The surface this antibody Fv covers is made of strands and loops on a DUF5348 domain-containing protein from Paenibacillus. It is rich in arginines, with tyrosines, threonines, acidic residues and small hydrophobic side chains among them. All structures and effects described here come from computation, not from experiment.

Target sequence: MKDKIKAALIKLEPELKRVAKLIEEGENDGIYDREDPDAQYLRSMFNVISEDLSKTRRYIRQLSAPLVAEETIYKRPDGRYGSRTSYYTSGAAIEYLFTDSWGDQVWVYSHIEHNGEDYYIVNNPKLSLEGLRVRVKRLPMWD

Starting antibody: VH: EVQLQESGAELMKPGASVKISCKATGYIDDFNPIEWIKQRPGHSLEWIGEIDINNGAPYYNEKVKGKVTFTADASSNTAYMQLSSLTSEDSAVYYCARADLEADYWGQGTTLTVSS VL: DIELTQSPATLSVTPGDSVSLSCRASQSVNKDLHWYQQKSHESPRLLIKYASIRESGIPSRFSGSGSGTDFTLSINSVETEDFGVYFCQQSTGLPYTFGGGTKLDIK

Predicted structure:
């Protein structure tokens, strides 16, 4: 069942891309009459939908990207977190292994940011990055 | 592809200082550090530390603090290791190394001989 | 510092034998354990990374296994070019450390 869901999402991605591109073309071509309230409503709704399509496409690409490494990260001398082969900077995507208080584990997708003193993971800002298990994926170029 | 080229063999007297270089060439578009490894004859490999060529941030193994200084020149992609107050225990081969997700790269080694 | 203990120190074998080399860590290094081969007067050569992933160009007779504290490098049907010293190294955090080595000798 999990593999069927994943395959369906991967198959759907090109259609999401096509529709997102149509919305972008309409915006760039200026098809919305500024004096028509219904045209302005459609413009607003299409832009909201386009943003959600882009987010969904990023998630599909993230979950389907090939895994190239699984490693431990630690604070490097320059203050960034990384390993012998990888490092993370502000805005970087990360998949990390979260362990709850019961010992149950889950891989979590998030991003790294910097607060002026240290790096942190956006969805769990209090989690120590020292010694954290991460996995590295090769993402395709965005189109 | 990355290549690491070290400076040539050195014959030094006790108490002197020496500076060993490691030049990285090839495709380099990341911040992976240059690592330094010591190997005395008949001994295992000893990790000395590392330096980020781009920002000059070093990390030293505690066992070599006060003996070793790392520097870097980002414009030439070259890392340097200076050893001070040389003794016979500093006689070894010194390797530089670097890794990325695709490969592990090692210099050819610099033989340092310290004799009175 | 994480201590890596390799055993045996020396292993004498005939070409064609299959062998296993052990590396034990003083604390868990997860899968951040790497195996190097060093022949006389040469730089170390990476064989296995992250416990079990063979480096590109390494013959399939080399394999690695283990996680946590106990790791094994296996060589199936040793060839004459395989003689030398084998080191394990951990990268789970700084400082990195190497094992003392296992020398693989011809019998």
């Amino acid at each position: 069942m999990k593999d069927k869901i994943k395959a369906a999402l991967i198959k759907l991605e090109p259609e999401l891309k096509r529709v997102a591109k149509l919305i972008e073309e309409g915006e760039n071509d200026g098809i919305y009459d500024r004096e028509d309230p219904d045209a302005q409503y459609l413009r607003s709704m299409f832009n909201v939908i386009s943003e959600d399509l882009s987010k969904t496409r990023r998630y599909i690409r993230q979950l389907s990207a090939p895994l190239v490494a699984e490693e431990t990260i630690y604070k490097r001398p320059d203050g960034r977190y990384g390993s012998r082969t990888s490092y993370y900077t502000s805005g970087a995507a990360i998949e990390y292994l979260f362990t709850d208080s019961w010992g149950d584990q889950v891989w979590v997708y998030s991003h790294i940011e910097h607060n002026g003193e240290d790096y942190y993971i956006v969805n769990n800002p209090k989690l120590s990055l020292e010694g954290l298990r991460v996995r590295v994926k090769r993402l395709p170029m965005w189109d | 592809e990355v290549q690491l080229q070290e400076s040539g063999a050195e014959l030094m007297k006790p108490g002197a200082s020496v500076k060993i270089s490691c030049k990285a060439t090839g495709y380099i578009d990341d911040f992976n550090p240059i690592e330094w490894i010591k190997q005395r004859p008949g001994h295992s490999l000893e990790w000395i530390g590392e330096i980020d060529i781009n920002n000059g941030a070093p990390y030293y193994n505690e066992k070599v603090k006060g003996k070793v200084t790392f520097t870097a020149d980002a414009s030439s992609n070259t890392a340097y290791m200076q050893l001070s107050s040389l003794t016979s225990e500093d006689s070894a081969v010194y390797y530089c190394a670097r890794a990325d997700l695709e490969a592990d790269y090692w210099g050819q080694g610099t033989t340092l001989t310290v004799s009175s | 510092d994480i201590e890596l203990t390799q055993s045996p120190a020396t292993l004498s074998v005939t070409p064609g034998d299959s062998v296993s080399l052990s590396c034990r860590a003083s604390q868990s290094v997860n899968k951040d354990l790497h195996w190097y081969q060093q022949k006389s007067h040469e730089s170390p050569r990476l064989l296995i990374k992250y416990a079990s992933i063979r480096e590109s160009g390494i013959p399939s007779r080399f394999s690695g296994s283990g996680s946590g504290t106990d790791f094994t490098l296996s060589i199936n049907s040793v060839e004459t070019e395989d003689f030398g010293v084998y080191f394990c190294q951990q990268s789970t955090g700084l400082p990195y450390t190497f094992g003392g080595g296992t020398k693989l000798d011809i019998k």

Antibody residues carry the prefix H: for the heavy chain or L: for the light chain, and target residues have no prefix. Numbering runs sequentially along each chain and follows no antibody scheme. Each design is built on the best one so far, the current lead.

The first design changes L:Leu94 to Tyr in CDR-L3, where the leucine rests against Tyr74. For this variant, binding is predicted to improve, and it becomes the current lead. The tyrosine keeps the Tyr74 contact and also reaches Pro77, so its greater length probably lets it cover more of the target.

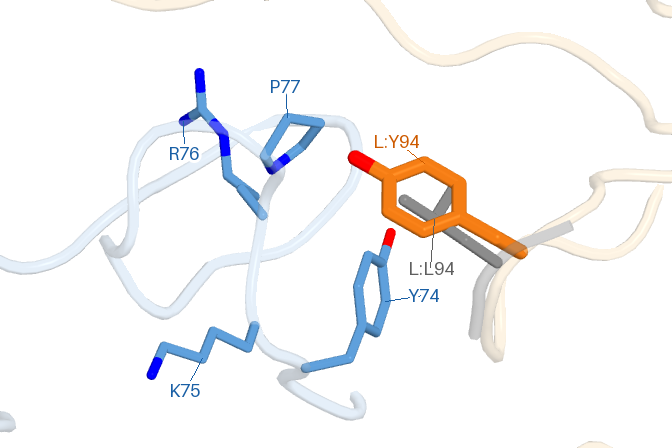
L:Leu94 to Tyr near Tyr74, Arg76 and Pro77, with the old side chain in gray, the new one in orange and target residues in blue. Here and below, any dashes link polar atoms that lie close in one sampled model; the description keeps to bonds found in a majority of the models.

In the same loop, L:Thr92 to Leu replaces a residue that hydrogen-bonds to Thr72. Versus the current lead, this variant is predicted to be a much weaker binder. Leucine lies against Thr72 without the bond, while H:Asp52 loses its salt bridge to Arg76 and H:Ala57 leaves Pro77 and Asp78. These distant losses suggest that accommodating leucine shifts how the antibody sits.

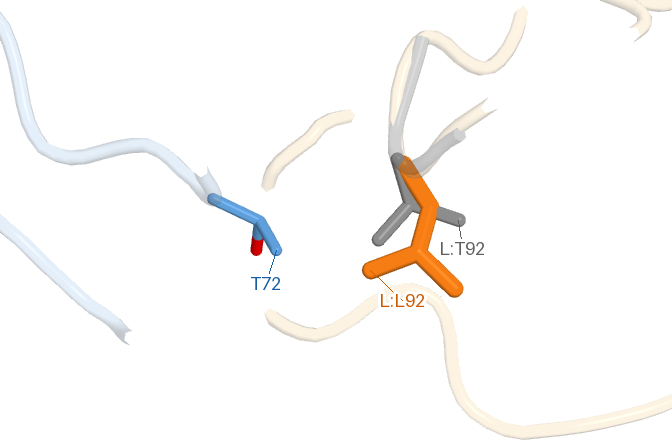
L:Thr92 to Leu, shown with the target's Thr72.

L:Tyr96 to Leu alters a CDR-L3 residue that hydrogen-bonds to Tyr74 and presses against both Tyr74 and Arg84. The design is computed to underperform the current lead by a wide margin. No reliable bound structure emerges, so its contacts are unknown. Presumably leucine cannot replace a flat ring and hydroxyl that serve both target residues.

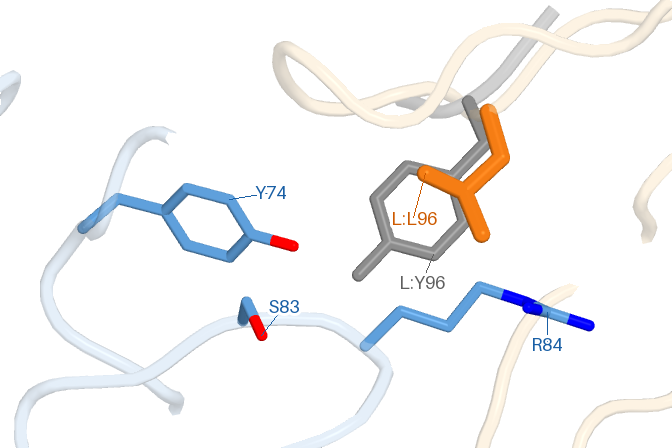
L:Tyr96 to Leu beside Tyr74, Ser83 and Arg84.

The next design combines H:Glu102 to Gly, L:Tyr50 to Phe and L:Tyr94 to Gly. H:Glu102, in CDR-H3, forms a salt bridge with Arg138. L:Tyr50, in CDR-L2, touches Ala69 and Glu71 and hydrogen-bonds to Glu71 and Thr85, while L:Tyr94 covers Tyr74 and Pro77. The predicted verdict is greatly reduced binding. The complex cannot be modelled with confidence. Each mutation removes a group the interface was using, but the blame cannot be divided among them.

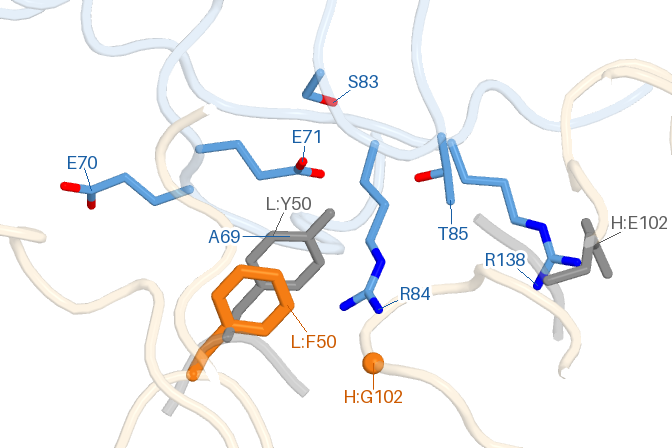
L:Tyr50 to Phe and H:Glu102 to Gly, with target residues including Ala69, Glu71, Thr85 and Arg138.

L:Thr92 to Ile returns to the threonine that bonds to Thr72. For this variant, predicted binding persists about unchanged, and the current lead stays. Isoleucine trades the hydrogen bond for packing against Thr72. Like threonine and unlike leucine, it branches at the beta carbon, so shape may matter more here than the hydroxyl.

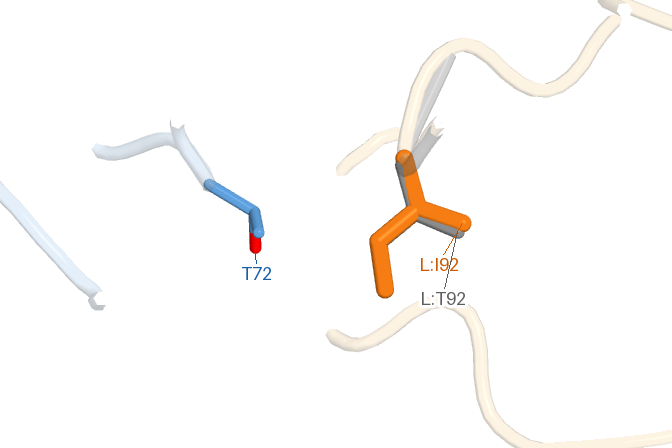
L:Thr92 to Ile next to Thr72.

L:Tyr94 to Phe removes the hydroxyl from the ring lying on Tyr74 and Pro77. Versus the current lead, this is expected to be a far weaker binder. Phenylalanine keeps only Tyr74. Contacts around Arg76 also rearrange: H:Glu50 gains a salt bridge to it, but H:Asp52 loses its own and H:Phe31 loses a backbone hydrogen bond. The hydroxyl seems to help seat the antibody on this stretch of the target.

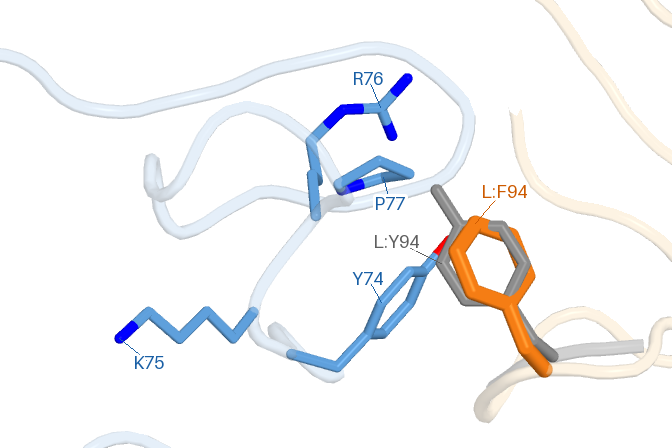
L:Tyr94 to Phe alongside Tyr74, Arg76 and Pro77.

In CDR-H1, H:Pro33 to Val changes a residue that only grazes Arg76. The design is predicted to outperform the current lead and takes its place, carrying L:Tyr94 along. Valine's own contact is just as faint, but its neighbours adjust. H:Asp30 exchanges packing on Tyr87 for a backbone hydrogen bond. H:Phe31 now lies against Arg76 and Arg84, giving up its Arg80 contact and its backbone bond to Arg76. Removing proline's backbone constraint probably lets the loop settle differently.

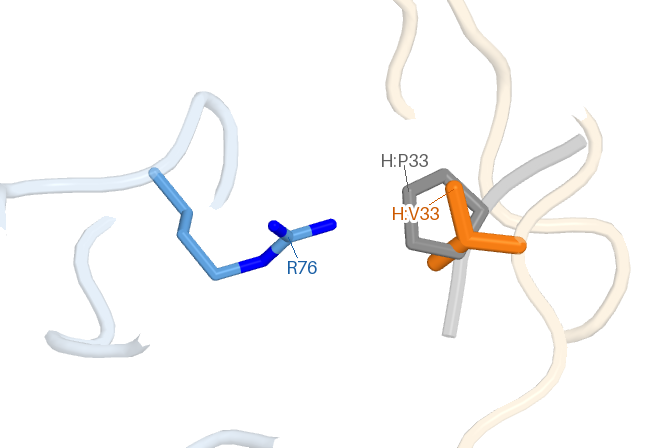
H:Pro33 to Val, shown with Arg76.

H:Asp104 to Trp replaces a CDR-H3 residue that forms a salt bridge with Arg84. The computed verdict is sharply reduced binding, with no dependable structure to inspect. Tryptophan cannot pair with the arginine's charge, and its bulk may also crowd the other side chains gathered there.

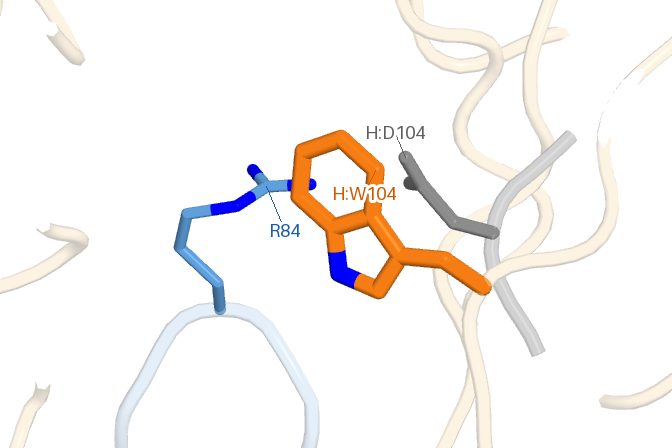
H:Asp104 to Trp beside Arg84.

In CDR-L1, L:Asn30 to Val changes a residue that hydrogen-bonds to Thr72 and leans on Arg133. For this variant, binding is expected to stay about the same, and the current lead is kept. Valine holds the Arg133 contact without the bond, and L:Tyr50 stops packing against Glu71. The asparagine's bond appears to be dispensable.

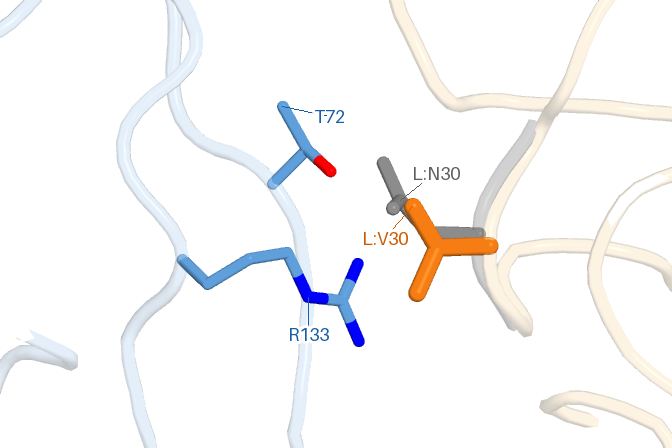
L:Asn30 to Val with Thr72 and Arg133.

L:Ile53 to Gln alters a CDR-L2 position with no consistent target contact. Versus the current lead, the variant is modelled as an about equally good binder and is not carried forward. Glutamine merely brushes Val68 and Ala69, probably too lightly to matter.

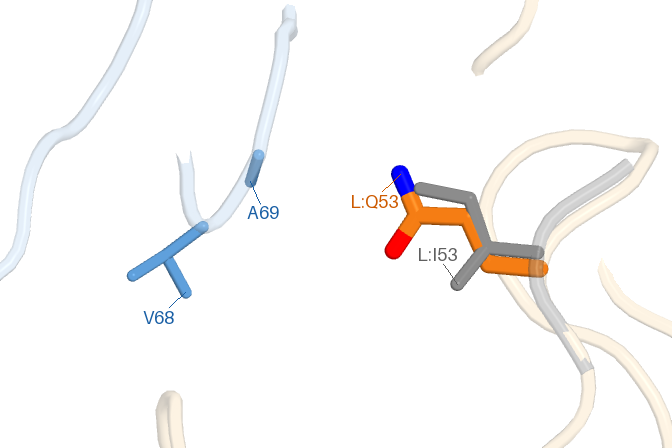
L:Ile53 to Gln near Val68 and Ala69.

L:Asp32 to Asn concerns a CDR-L1 residue that hydrogen-bonds to both the backbone and side chain of Thr72 and forms a salt bridge with Arg133. The design is predicted to underperform the current lead. Asparagine keeps the side-chain bond and touches Glu71, but the backbone bond and salt bridge disappear. H:Ala57 also loses Asp78, and H:Leu101 loses Val68. Since aspartate and asparagine are nearly the same size, the charged carboxylate is probably what counts.

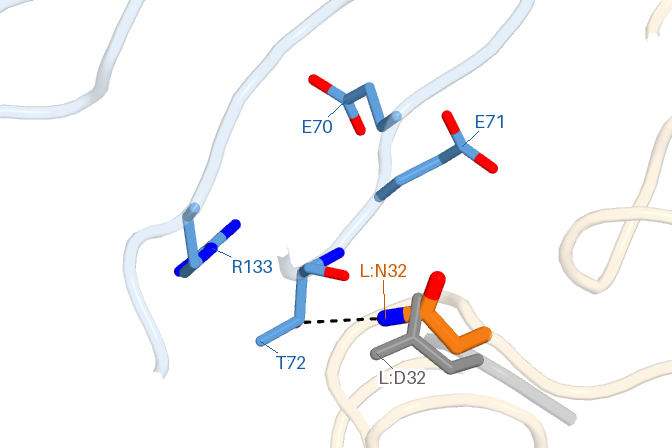
L:Asp32 to Asn among Glu71, Thr72 and Arg133.

L:Thr92 to Ile now recurs with H:Val33 present, again replacing the threonine bonded to Thr72. The predicted verdict is essentially unchanged binding, so threonine stays. Isoleucine rests on Thr72 as before, while L:Asn30 loses its bond to Thr72 and L:Tyr50 its packing against Glu71. The repeat supports the idea that isoleucine's shape fits here.

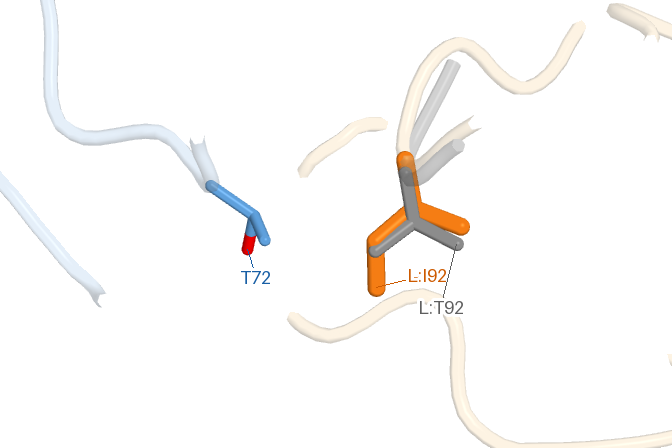
L:Thr92 to Ile, drawn with Thr72.

Another design joins H:Asp100 to Leu, L:Asn30 to Asp and L:Thr92 to Val. H:Asp100, in CDR-H3, skims Thr85. Both light-chain residues hydrogen-bond to Thr72, and L:Asn30 also touches Arg133. For this variant, predicted binding deteriorates severely. No trustworthy complex is obtained, so contacts cannot explain the result. Positions L:30 and L:92 have each tolerated a substitution, but not these particular ones, and no single mutation can be blamed.

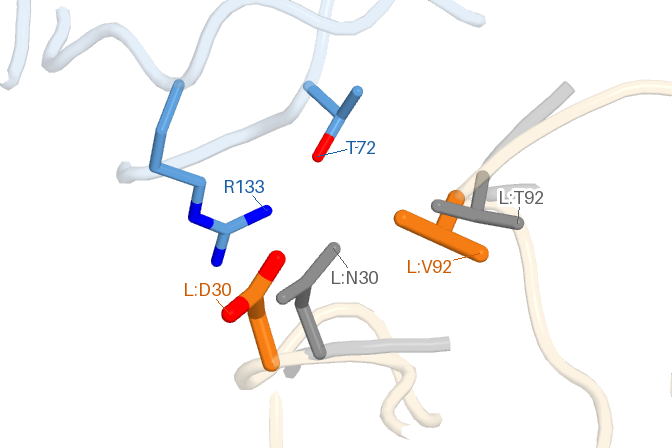
L:Asn30 to Asp and L:Thr92 to Val near Thr72 and Arg133.

H:Phe31 to Ile, H:Pro58 to Arg and H:Asp104 to Gln also arrive together. The phenylalanine spans Arg76, Arg84, Thr85, Ser86 and Tyr87, the CDR-H2 proline grazes Pro77, and the aspartate pairs with Arg84. Versus the current lead, this is predicted to be the weaker binder. Isoleucine loses both arginines, H:Arg58 still only grazes Pro77, and glutamine scarcely meets Arg84. L:Gln89 gains a hydrogen bond to Arg84, but L:Ser91 leaves it, and H:Asp30 loses its bond to Tyr87. A looser hold on Arg84 is a plausible cause, though none of the mutations is tested alone.

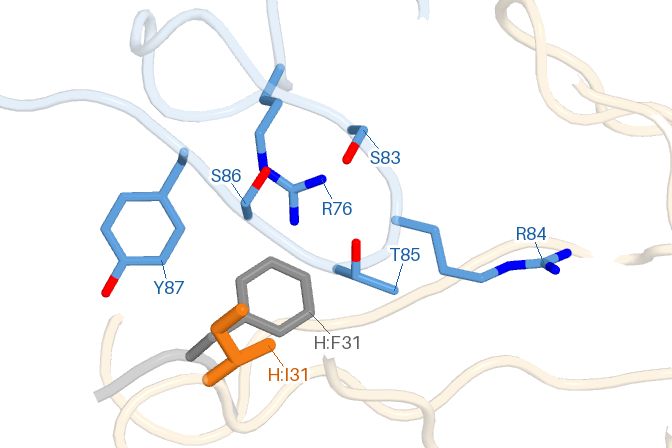
H:Phe31 to Ile with Arg76 and the stretch from Ser83 through Tyr87.

L:Tyr94 to Val replaces a tyrosine that, in the current lead, hydrogen-bonds to Arg76 as well as covering Tyr74 and Pro77. The design is computed to fall far behind. Valine touches only Tyr74, while H:Phe31 loses Arg76 and H:Ala57 loses Asp78. As with phenylalanine, the likely problem is the lack of tyrosine's full reach and polar tip.

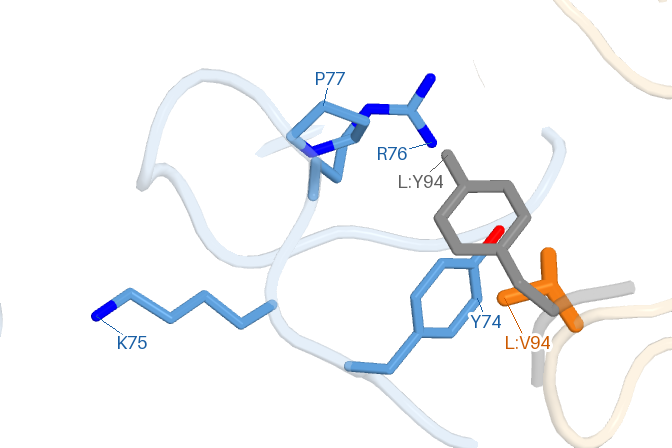
L:Tyr94 to Val beside Tyr74, Arg76 and Pro77.

The next design combines H:Pro58 to Ala, H:Ala103 to Gly and L:Asn30 to Val. The proline lightly touches Pro77, the CDR-H3 alanine has no lasting target contact, and the asparagine meets Thr72 and Arg133. The predicted verdict is improved binding, and all three mutations are kept. H:Ala58 still only brushes Pro77, H:Gly103 makes no regular contact, and L:Val30 retains just Arg133. Packing of H:Tyr59 on Pro77 and of L:Tyr50 on Glu71 is lost, so the contacts do not explain the gain. Because L:Val30 is neutral alone, the heavy-chain mutations probably contribute, perhaps through backbone freedom.

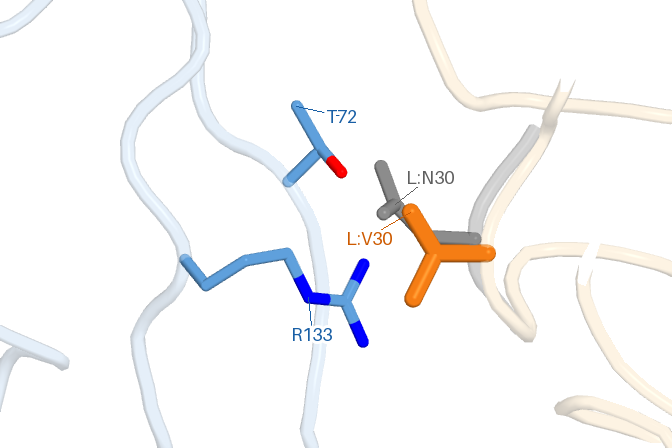
L:Asn30 to Val, shown against Thr72 and Arg133.

This design is the best overall and is predicted to bind far better than the starting antibody. It carries H:Pro33 to Val, H:Pro58 to Ala, H:Ala103 to Gly, L:Asn30 to Val and L:Leu94 to Tyr, and its interface is modelled with confidence.

Final antibody: VH: EVQLQESGAELMKPGASVKISCKATGYIDDFNVIEWIKQRPGHSLEWIGEIDINNGAAYYNEKVKGKVTFTADASSNTAYMQLSSLTSEDSAVYYCARADLEGDYWGQGTTLTVSS VL: DIELTQSPATLSVTPGDSVSLSCRASQSVVKDLHWYQQKSHESPRLLIKYASIRESGIPSRFSGSGSGTDFTLSINSVETEDFGVYFCQQSTGYPYTFGGGTKLDIK

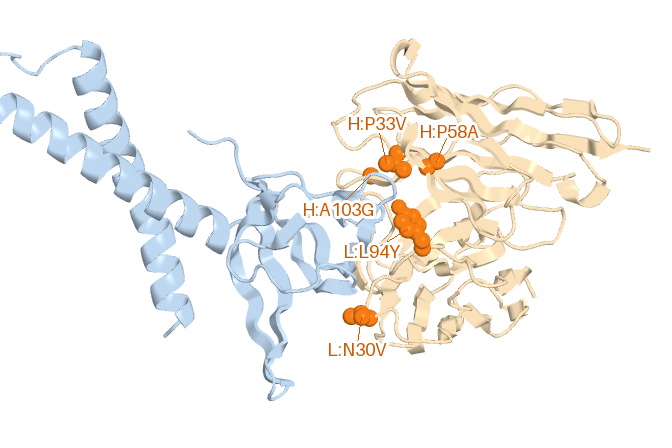
The whole final complex, with the target in pale blue, the antibody in pale orange and side chains that differ from the start as orange spheres.

The predictions favor a binder that meets this target's arginines with carboxylates and covers the surrounding surface with aromatic rings. Aspartate at L:32, facing Arg133 and Thr72, and at H:104, facing Arg84, have the most direct support. The final model also pairs H:Glu35 with Arg84, H:Glu50 with Arg76, H:Asp52 with Arg80 and H:Glu102 with Arg138, though none is tested alone. Tyrosine is favored at L:94 and L:96 around Tyr74, and at L:94 the hydroxyl is needed. H:Phe31 and L:Tyr50 look worth keeping, on the weaker evidence of combined mutations.

Valine is favored over proline at H:33, and small residues at H:58 and H:103 do well in combination. There is some latitude at L:30 for asparagine or valine, at L:53 for isoleucine or glutamine, and at L:92 for threonine or isoleucine. The predictions argue against leucine at L:92, against trimming either CDR-L3 tyrosine, and against giving up the charge at L:32 or H:104.